User: Which surface of the target does this antibody Fv cover? The target is a nucleotidyltransferase domain-containing protein from an unclassified Marinobacterium, possibly a single domain of it.

Target: MPELSIESLSLSEAELNTVKKILAAEVPNISVLAFGSRVKGNPRKYSDLDLALLTHTPLSLSETARLKDAFDSSNLVWPVDITDWATTSERFRAIINENFVRIQ

Starting design: VH: QVQLVQSGAEVKKPGASVKVSCKASGYTFTSYVMHWVRQAPGQGLEWVGWIIVILNIAFYAQKFRGRVTMTRDTSISTAYMELSRLRSDDTAVYYCARGLTGDNSPALAYWGRGTLVTVSS VL: QAVLTQPPSVSGAPGQRVTISCTGSSSNIGADSGVHWYQQLPGTAPKLLIYGNNKRPSGVPDRFSGSKSGTSASLAITGLQAEDEADYYCQSVDRYLNVLVFGGGTQLTVL

Folding the sequences together gives this model.
Amino acid sequence: MPELSIESLSLSEAELNTVKKILAAEVPNISVLAFGSRVKGNPRKYSDLDLALLTHTPLSLSETARLKDAFDSSNLVWPVDITDWATTSERFRAIINENFVRIQ
Amino acid sequence: QVQLVQSGAEVKKPGASVKVSCKASGYTFTSYVMHWVRQAPGQGLEWVGWIIVILNIAFYAQKFRGRVTMTRDTSISTAYMELSRLRSDDTAVYYCARGLTGDNSPALAYWGRGTLVTVSS
Amino acid sequence: QAVLTQPPSVSGAPGQRVTISCTGSSSNIGADSGVHWYQQLPGTAPKLLIYGNNKRPSGVPDRFSGSKSGTSASLAITGLQAEDEADYYCQSVDRYLNVLVFGGGTQLTVL
């Protein structure tokens, strides 16, 4: 099953709460998945968190920048990579579908 | 040659559930999202939600959350919409629709013929 | 009720030009979401007529055209024909709510 439980996500409870708070404030009406090494792999201590936003229409440049700035201004010590589903290639969508966790 | 073939009309009593199917052909089913749109008799079009077929993840308009479930079976290229706790104002034609391009296009280029769901006591 | 506002009805004689307005808000049409138009003949599914404000799908005659300005859009039909008698819907995406939104529909009568 490509969808894994939240326990599969390599984040502390505090880190997950910070991510959820930012997503709820900035993109409350967009479903968000985590994928990549923190879900399926052996993440390093400072590995990126990979997020996919399940958009109808791509976020504008300003909307994307605002979301990235919110994460960059947080107390998270690793980068958050934002993937916009609406602009993502079919091949990369298949990679995301290998293993993911629903956050929002 | 894109076709969306929907299941037949349903008559239901209040409180029941209905599951409408939409069988797709003529394109790669998993490369596109599927939308569901309804139309009550004599009324306009109302978006119910969409499913990202490859992920099996759906997003619903607020008024339907808690009562609607959208799923699919990729082995038979078929999408489903199930609406529960039916009321008389759920009487409508329910359409499945696909976007024009594979980039999640919200321009709905391909439509099923619709499935009439009638809810009456 | 309908998020996008359309006149309930318009009419014209054969050969004339008619326009149908569609008014939204800053969160949908005004947020550079595309505006799409559908024709619905009686007893049939909607048919995509215009997409991305002003583009025609293959098979749609060039007498149908669309435009957008600010929070509003317009569908123009020239050389009006009897078979154009139908309901017309505008549609966009609300970028804040991440949902598709429709107009209430306009009934076009050809006199």

Model: It covers a hydrophobic patch formed by target L33, L54, W85 and F100, the loops around target N29 and H56, and a helix bearing target E90, R93 and N97. The heavy chain (HC) lays CDR-H2 over the patch, while the light chain (LC) meets the loops with CDR-L3. Numbering is sequential along each chain and follows no antibody scheme. The structures are predicted, and every outcome is inferred from them, with nothing measured.

User: What happens in the opening round, LC Y96V?

Model: LC Y96, in CDR-L3, hydrogen bonds to target N29 through its backbone. The replacement ranks about level, so the starting design remains the template, meaning the best design so far. Valine keeps that bond, probably because it needs no particular side chain.

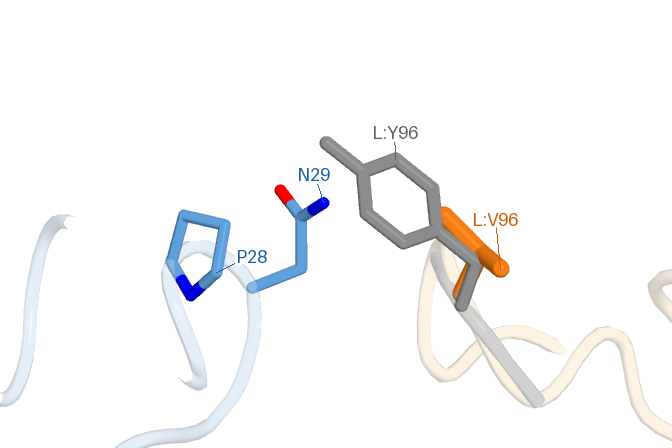
LC Y96V beside target P28 and N29, with the old side chain gray, the new one orange and target residues blue. These views use one predicted model apiece and draw its polar contacts as dashes; only those that persist from model to model count as bonds in the text.

User: And HC I54L?

Model: HC I54, in CDR-H2, rests against target W85 and N97, with a backbone hydrogen bond to the latter. Leucine is predicted to strengthen binding and enters the template. It lies against target R93 and N97, giving up both the tryptophan contact and the bond. Moving the branch away from the backbone may let it fit the helix better.

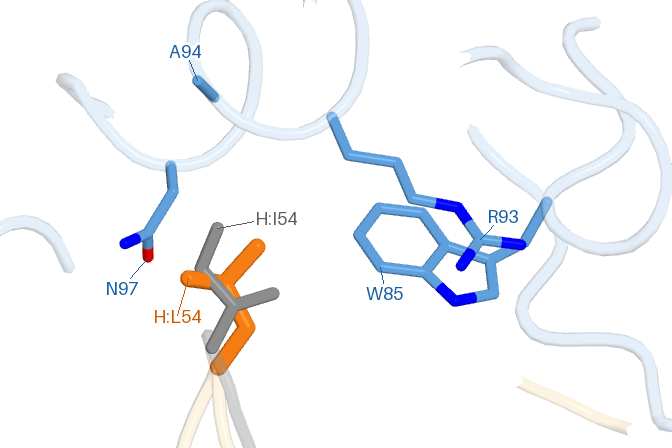
HC I54L with target W85, R93, A94 and N97.

User: What does LC R95Y do?

Model: In the template, this CDR-L3 arginine forms a salt bridge with target E63 and hydrogen bonds to target T57 and the backbone of P58. Tyrosine comes out behind in the prediction and is dropped. It leans on target T57 and P58 and keeps the backbone bond, but a neutral ring cannot replace the charge pair, which is the likely cost.

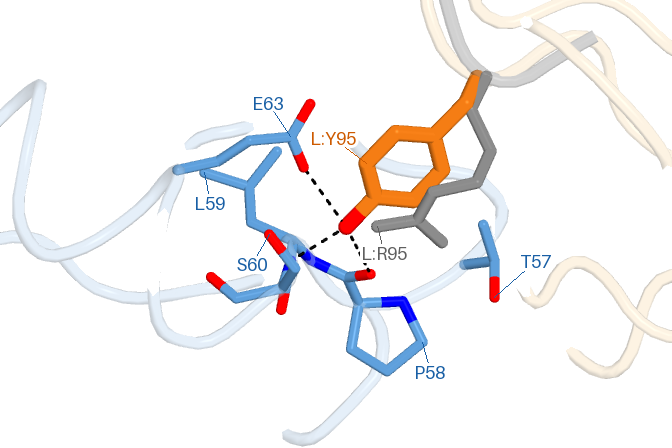
LC R95Y with target T57, P58, S60 and E63.

User: How about HC H35L?

Model: HC H35, in CDR-H1, only grazes target H56. The ranking is essentially unchanged, and histidine stays. Leucine makes no lasting contact with the target, and although neighboring contacts shift, the position seems to contribute little directly.

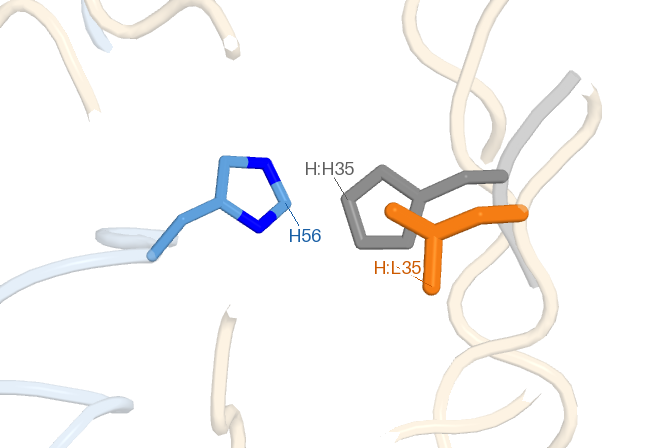
HC H35L near target H56.

User: What about HC I57D?

Model: HC I57, in CDR-H2, nestles against target L33, L54, F100 and R102. This replacement is computed to be strongly unfavorable, so the template keeps isoleucine. Aspartate gains a salt bridge to target R102 and still meets target L54, but loses the other two hydrophobic partners. The bridge probably cannot repay the cost of putting a charge on a greasy surface.

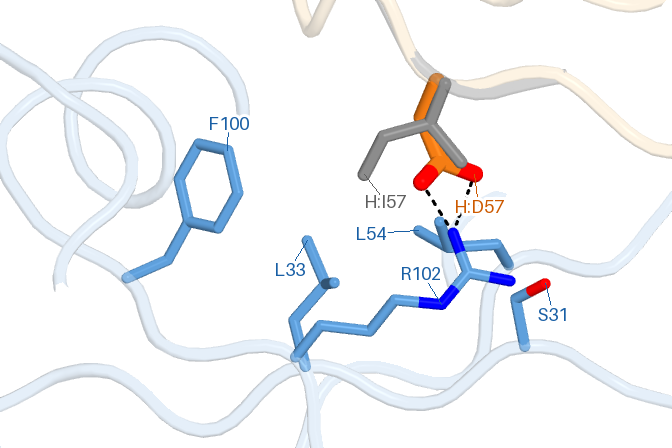
HC I57D among target L33, L54, F100 and R102.

User: How do HC L54I and LC L100V fare together?

Model: HC L54 contacts target R93 and N97, and LC L100, in CDR-L3, sits against target H56. The pair ranks lower and is set aside. Isoleucine recovers its earlier contacts, while the shorter valine hardly reaches target H56. The earlier comparison at HC 54 suggests that the reversal contributes, leaving valine's share uncertain.

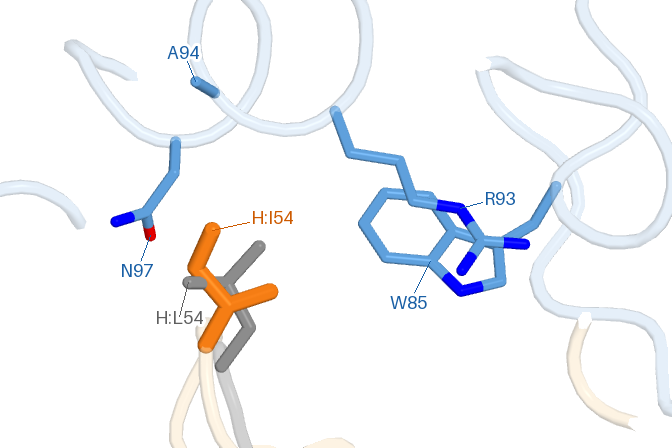
HC L54I with target W85, R93, A94 and N97.

User: What comes of HC G102I?

Model: HC G102, in CDR-H3, has no stable target contact in the current template. The variant is predicted to bind more tightly and becomes the template. Isoleucine only brushes target E90 and R93, but HC P106 now meets target H56 and LC V93 meets target T57, while HC N104 loses a bond to the backbone of target T55. Such light direct contact explains little; a branched residue may restrict the flexible loop in a useful way.

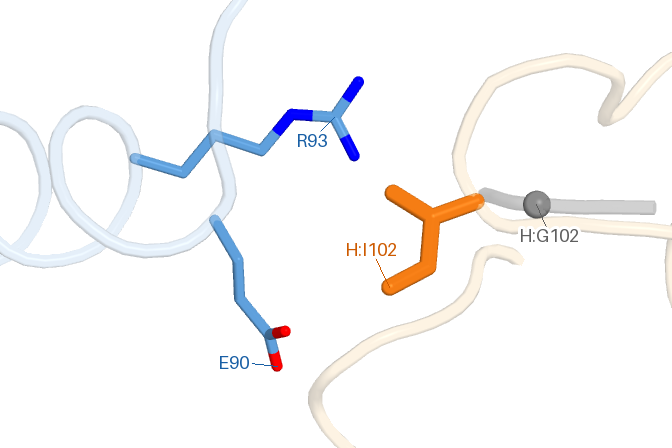
HC G102I near target E90 and R93.

User: And a round combining HC I102G with LC L100V?

Model: HC I102 skims target E90 and R93, and LC L100 presses on target H56. This design comes out far behind in the prediction, and neither replacement is kept. Glycine has no steady contact, valine scarcely reaches target H56, and HC P106 loses that histidine too. A looser loop and thinner packing may add up, though valine's effect is not isolated.

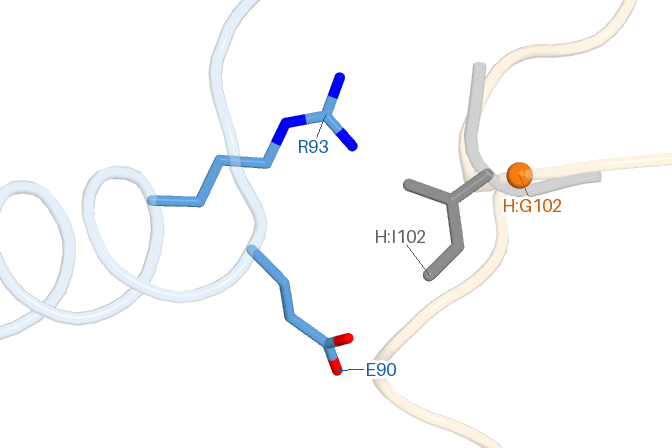
HC I102G near target E90 and R93.

User: What happens with HC L55N?

Model: HC L55, in CDR-H2, lies among target L54, W85, N97 and F100. Asparagine is predicted to weaken binding greatly, so leucine stays. The new amide hydrogen bonds to target N97 and still touches target F100, but no longer packs against target L54 or W85. Similar size is apparently not enough where the surface is mostly nonpolar.

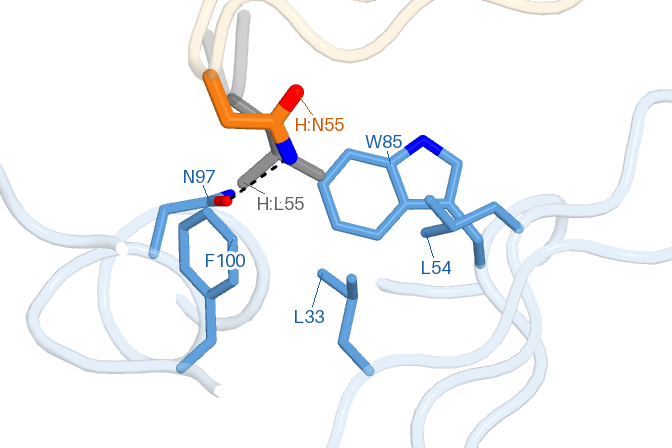
HC L55N among target L33, L54, W85, N97 and F100.

User: What about HC I52L with LC N98P?

Model: HC I52, in CDR-H2, touches target L54 and W85. LC N98, in CDR-L3, contacts target I30 and H56, bonds to the backbone of target L54 and H56, and also bonds to that histidine through its own backbone. The combination ranks much lower, leaving the template as it is. Leucine retains only target L54, and proline just grazes target N29 and H56. Proline has neither a side-chain amide nor a backbone NH, so the lost bonds are a plausible cause, though this round cannot separate the two replacements.

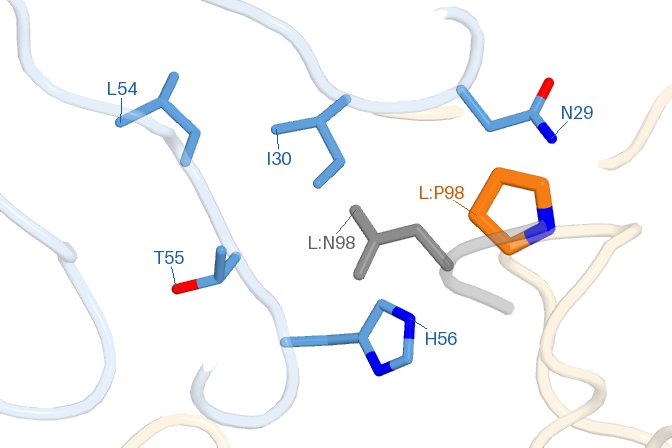
LC N98P with target N29, I30, L54, T55 and H56.

User: How does LC S33N do?

Model: LC S33, in CDR-L1, makes only glancing contact with target T57. The prediction is roughly a tie, and serine is retained. Asparagine adds a hydrogen bond to that threonine, which may merely replace one made with water.

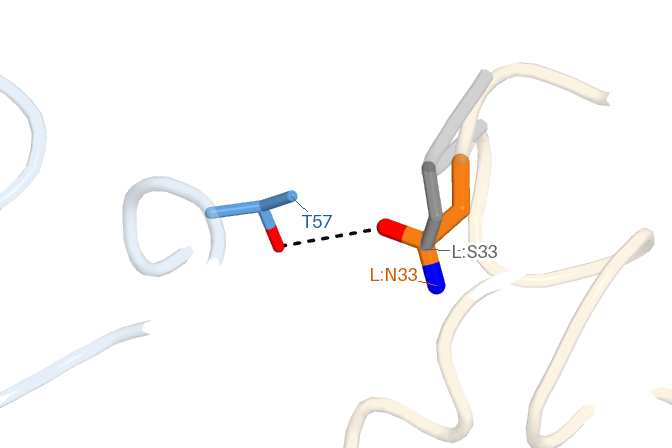
LC S33N beside target T57.

User: And HC I52L alone?

Model: Isoleucine there packs against target L54 and W85. With leucine, the design is predicted to bind more weakly and is not carried forward. Both contacts persist, so they do not explain the result, although LC N98 loses its bond to the backbone of target L54. The drop is smaller than when LC N98P is included, which suggests that proline adds a penalty of its own.

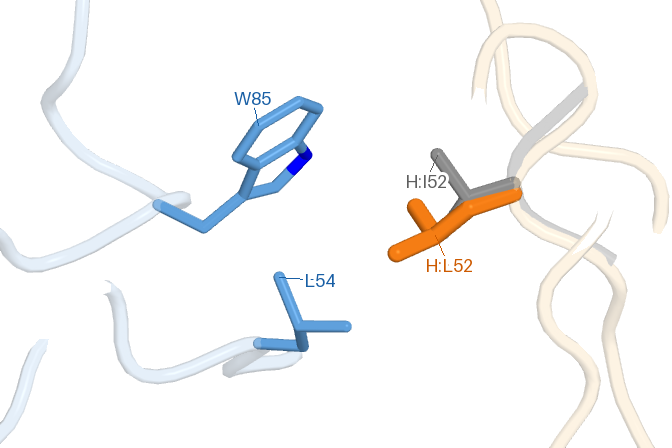
HC I52L with target L54 and W85.

User: What do LC R95Y and LC L100N do together?

Model: LC R95 pairs with target E63, touches target S60 and bonds to the backbone of target P58, while LC L100 rests on target H56. The double replacement is computed to be unfavorable and is discarded. Tyrosine lies against target E63 without a salt bridge. Asparagine contacts and hydrogen bonds to target H56, but the backbone of LC N98 loses its bond there. The missing charge pair fits both tyrosine variants; asparagine's own effect is unresolved.

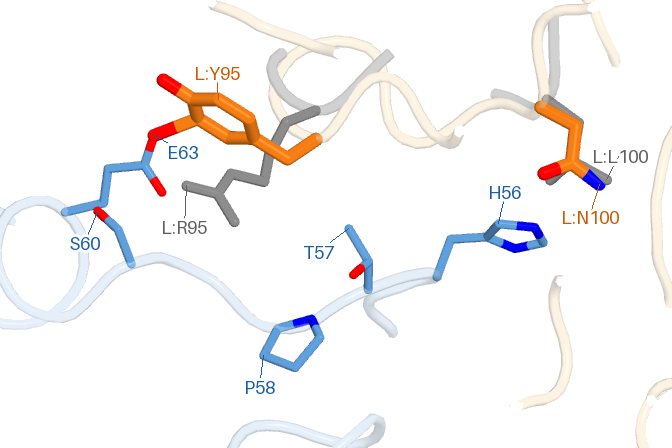
LC R95Y and LC L100N with target H56, P58, S60 and E63.

User: How about HC F59P with LC L97D?

Model: HC F59, in CDR-H2, sits against target N29, which LC L97, in CDR-L3, only brushes. The pair comes out ahead in the prediction, and both join the template. Aspartate hydrogen bonds to target N29, proline lightly touches target S31, and HC W50 gains contact with target L54. A polar partner may suit target N29 better than two hydrophobic ones, but neither replacement can be credited alone.

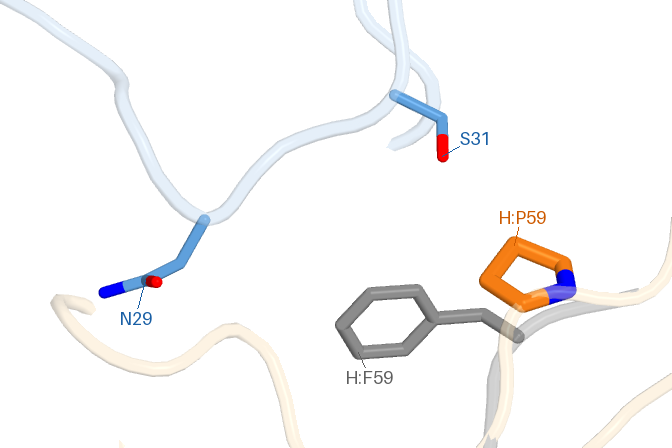
HC F59P near target N29 and S31.

User: What comes of HC S31R with HC L54N?

Model: HC S31, in CDR-H1, hydrogen bonds to target E90, and HC L54 lies along target R93 and N97. This variant is predicted to bind far more weakly, so the template stands. Arginine forms a salt bridge with target E90, but asparagine hardly reaches target N97. HC I57 also loses target L54, and HC P106 loses target H56. Lost packing may outweigh the new bridge, although the bulky arginine could itself be disruptive.

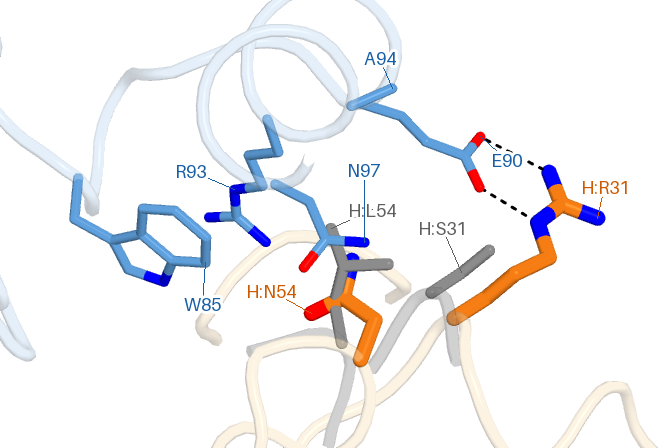
HC L54N and HC S31R with target W85, E90, R93 and N97.

User: And LC S33D?

Model: The serine still only skims target T57. Aspartate ranks lower and is not adopted. It packs against that threonine, and LC R95 gains contact with target L59, so the contacts offer no clear explanation. Since the similarly sized asparagine is tolerated, the negative charge may be responsible.

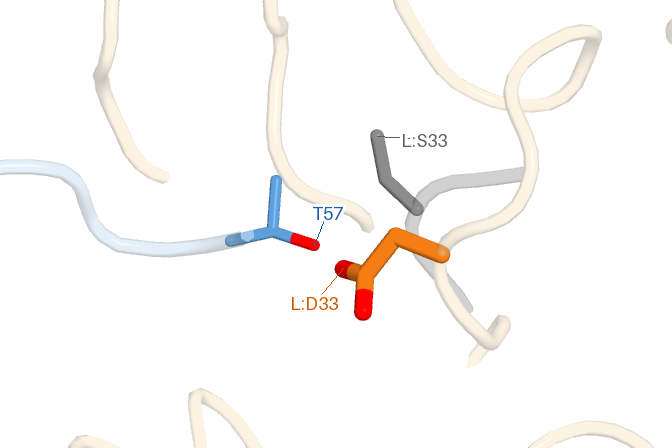
LC S33D beside target T57.

User: Which design is best overall?

Model: It is the template carrying HC I54L, HC F59P, HC G102I and LC L97D. It ranks far higher than the start, and its interface is predicted with confidence.

Final design: VH: QVQLVQSGAEVKKPGASVKVSCKASGYTFTSYVMHWVRQAPGQGLEWVGWIIVLLNIAPYAQKFRGRVTMTRDTSISTAYMELSRLRSDDTAVYYCARGLTIDNSPALAYWGRGTLVTVSS VL: QAVLTQPPSVSGAPGQRVTISCTGSSSNIGADSGVHWYQQLPGTAPKLLIYGNNKRPSGVPDRFSGSKSGTSASLAITGLQAEDEADYYCQSVDRYDNVLVFGGGTQLTVL

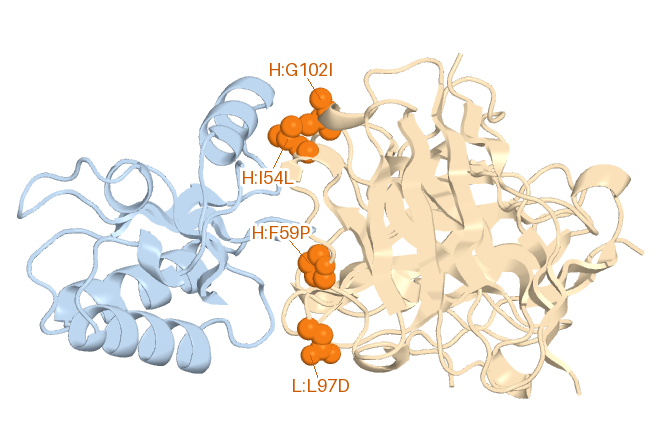
The whole final complex, with the target pale blue, the binder pale orange and side chains that differ from the start as orange spheres.

User: What does this target want from a binder?

Model: The predictions favor aliphatic side chains over the hydrophobic patch: isoleucine at HC 52 and HC 57, and leucine at HC 55. Shape matters too, since leucine ranks above isoleucine at HC 54, against the helix, and below it at HC 52. Near target E90, they favor isoleucine over glycine at HC 102.

Along the loops, the preferred design surrounds target H56 with HC W47, HC W50, HC P106, LC V93 and LC L100, and holds the target backbone with the amide of LC N98. It keeps the positive LC R95 opposite target E63 and offers LC D97 to target N29, together with HC P59.

The predictions argue against polar or charged residues on the hydrophobic patch, aspartate at LC 33 and, less directly, proline at LC 98. Here, a new hydrogen bond or salt bridge is not expected to make up for lost packing on that patch.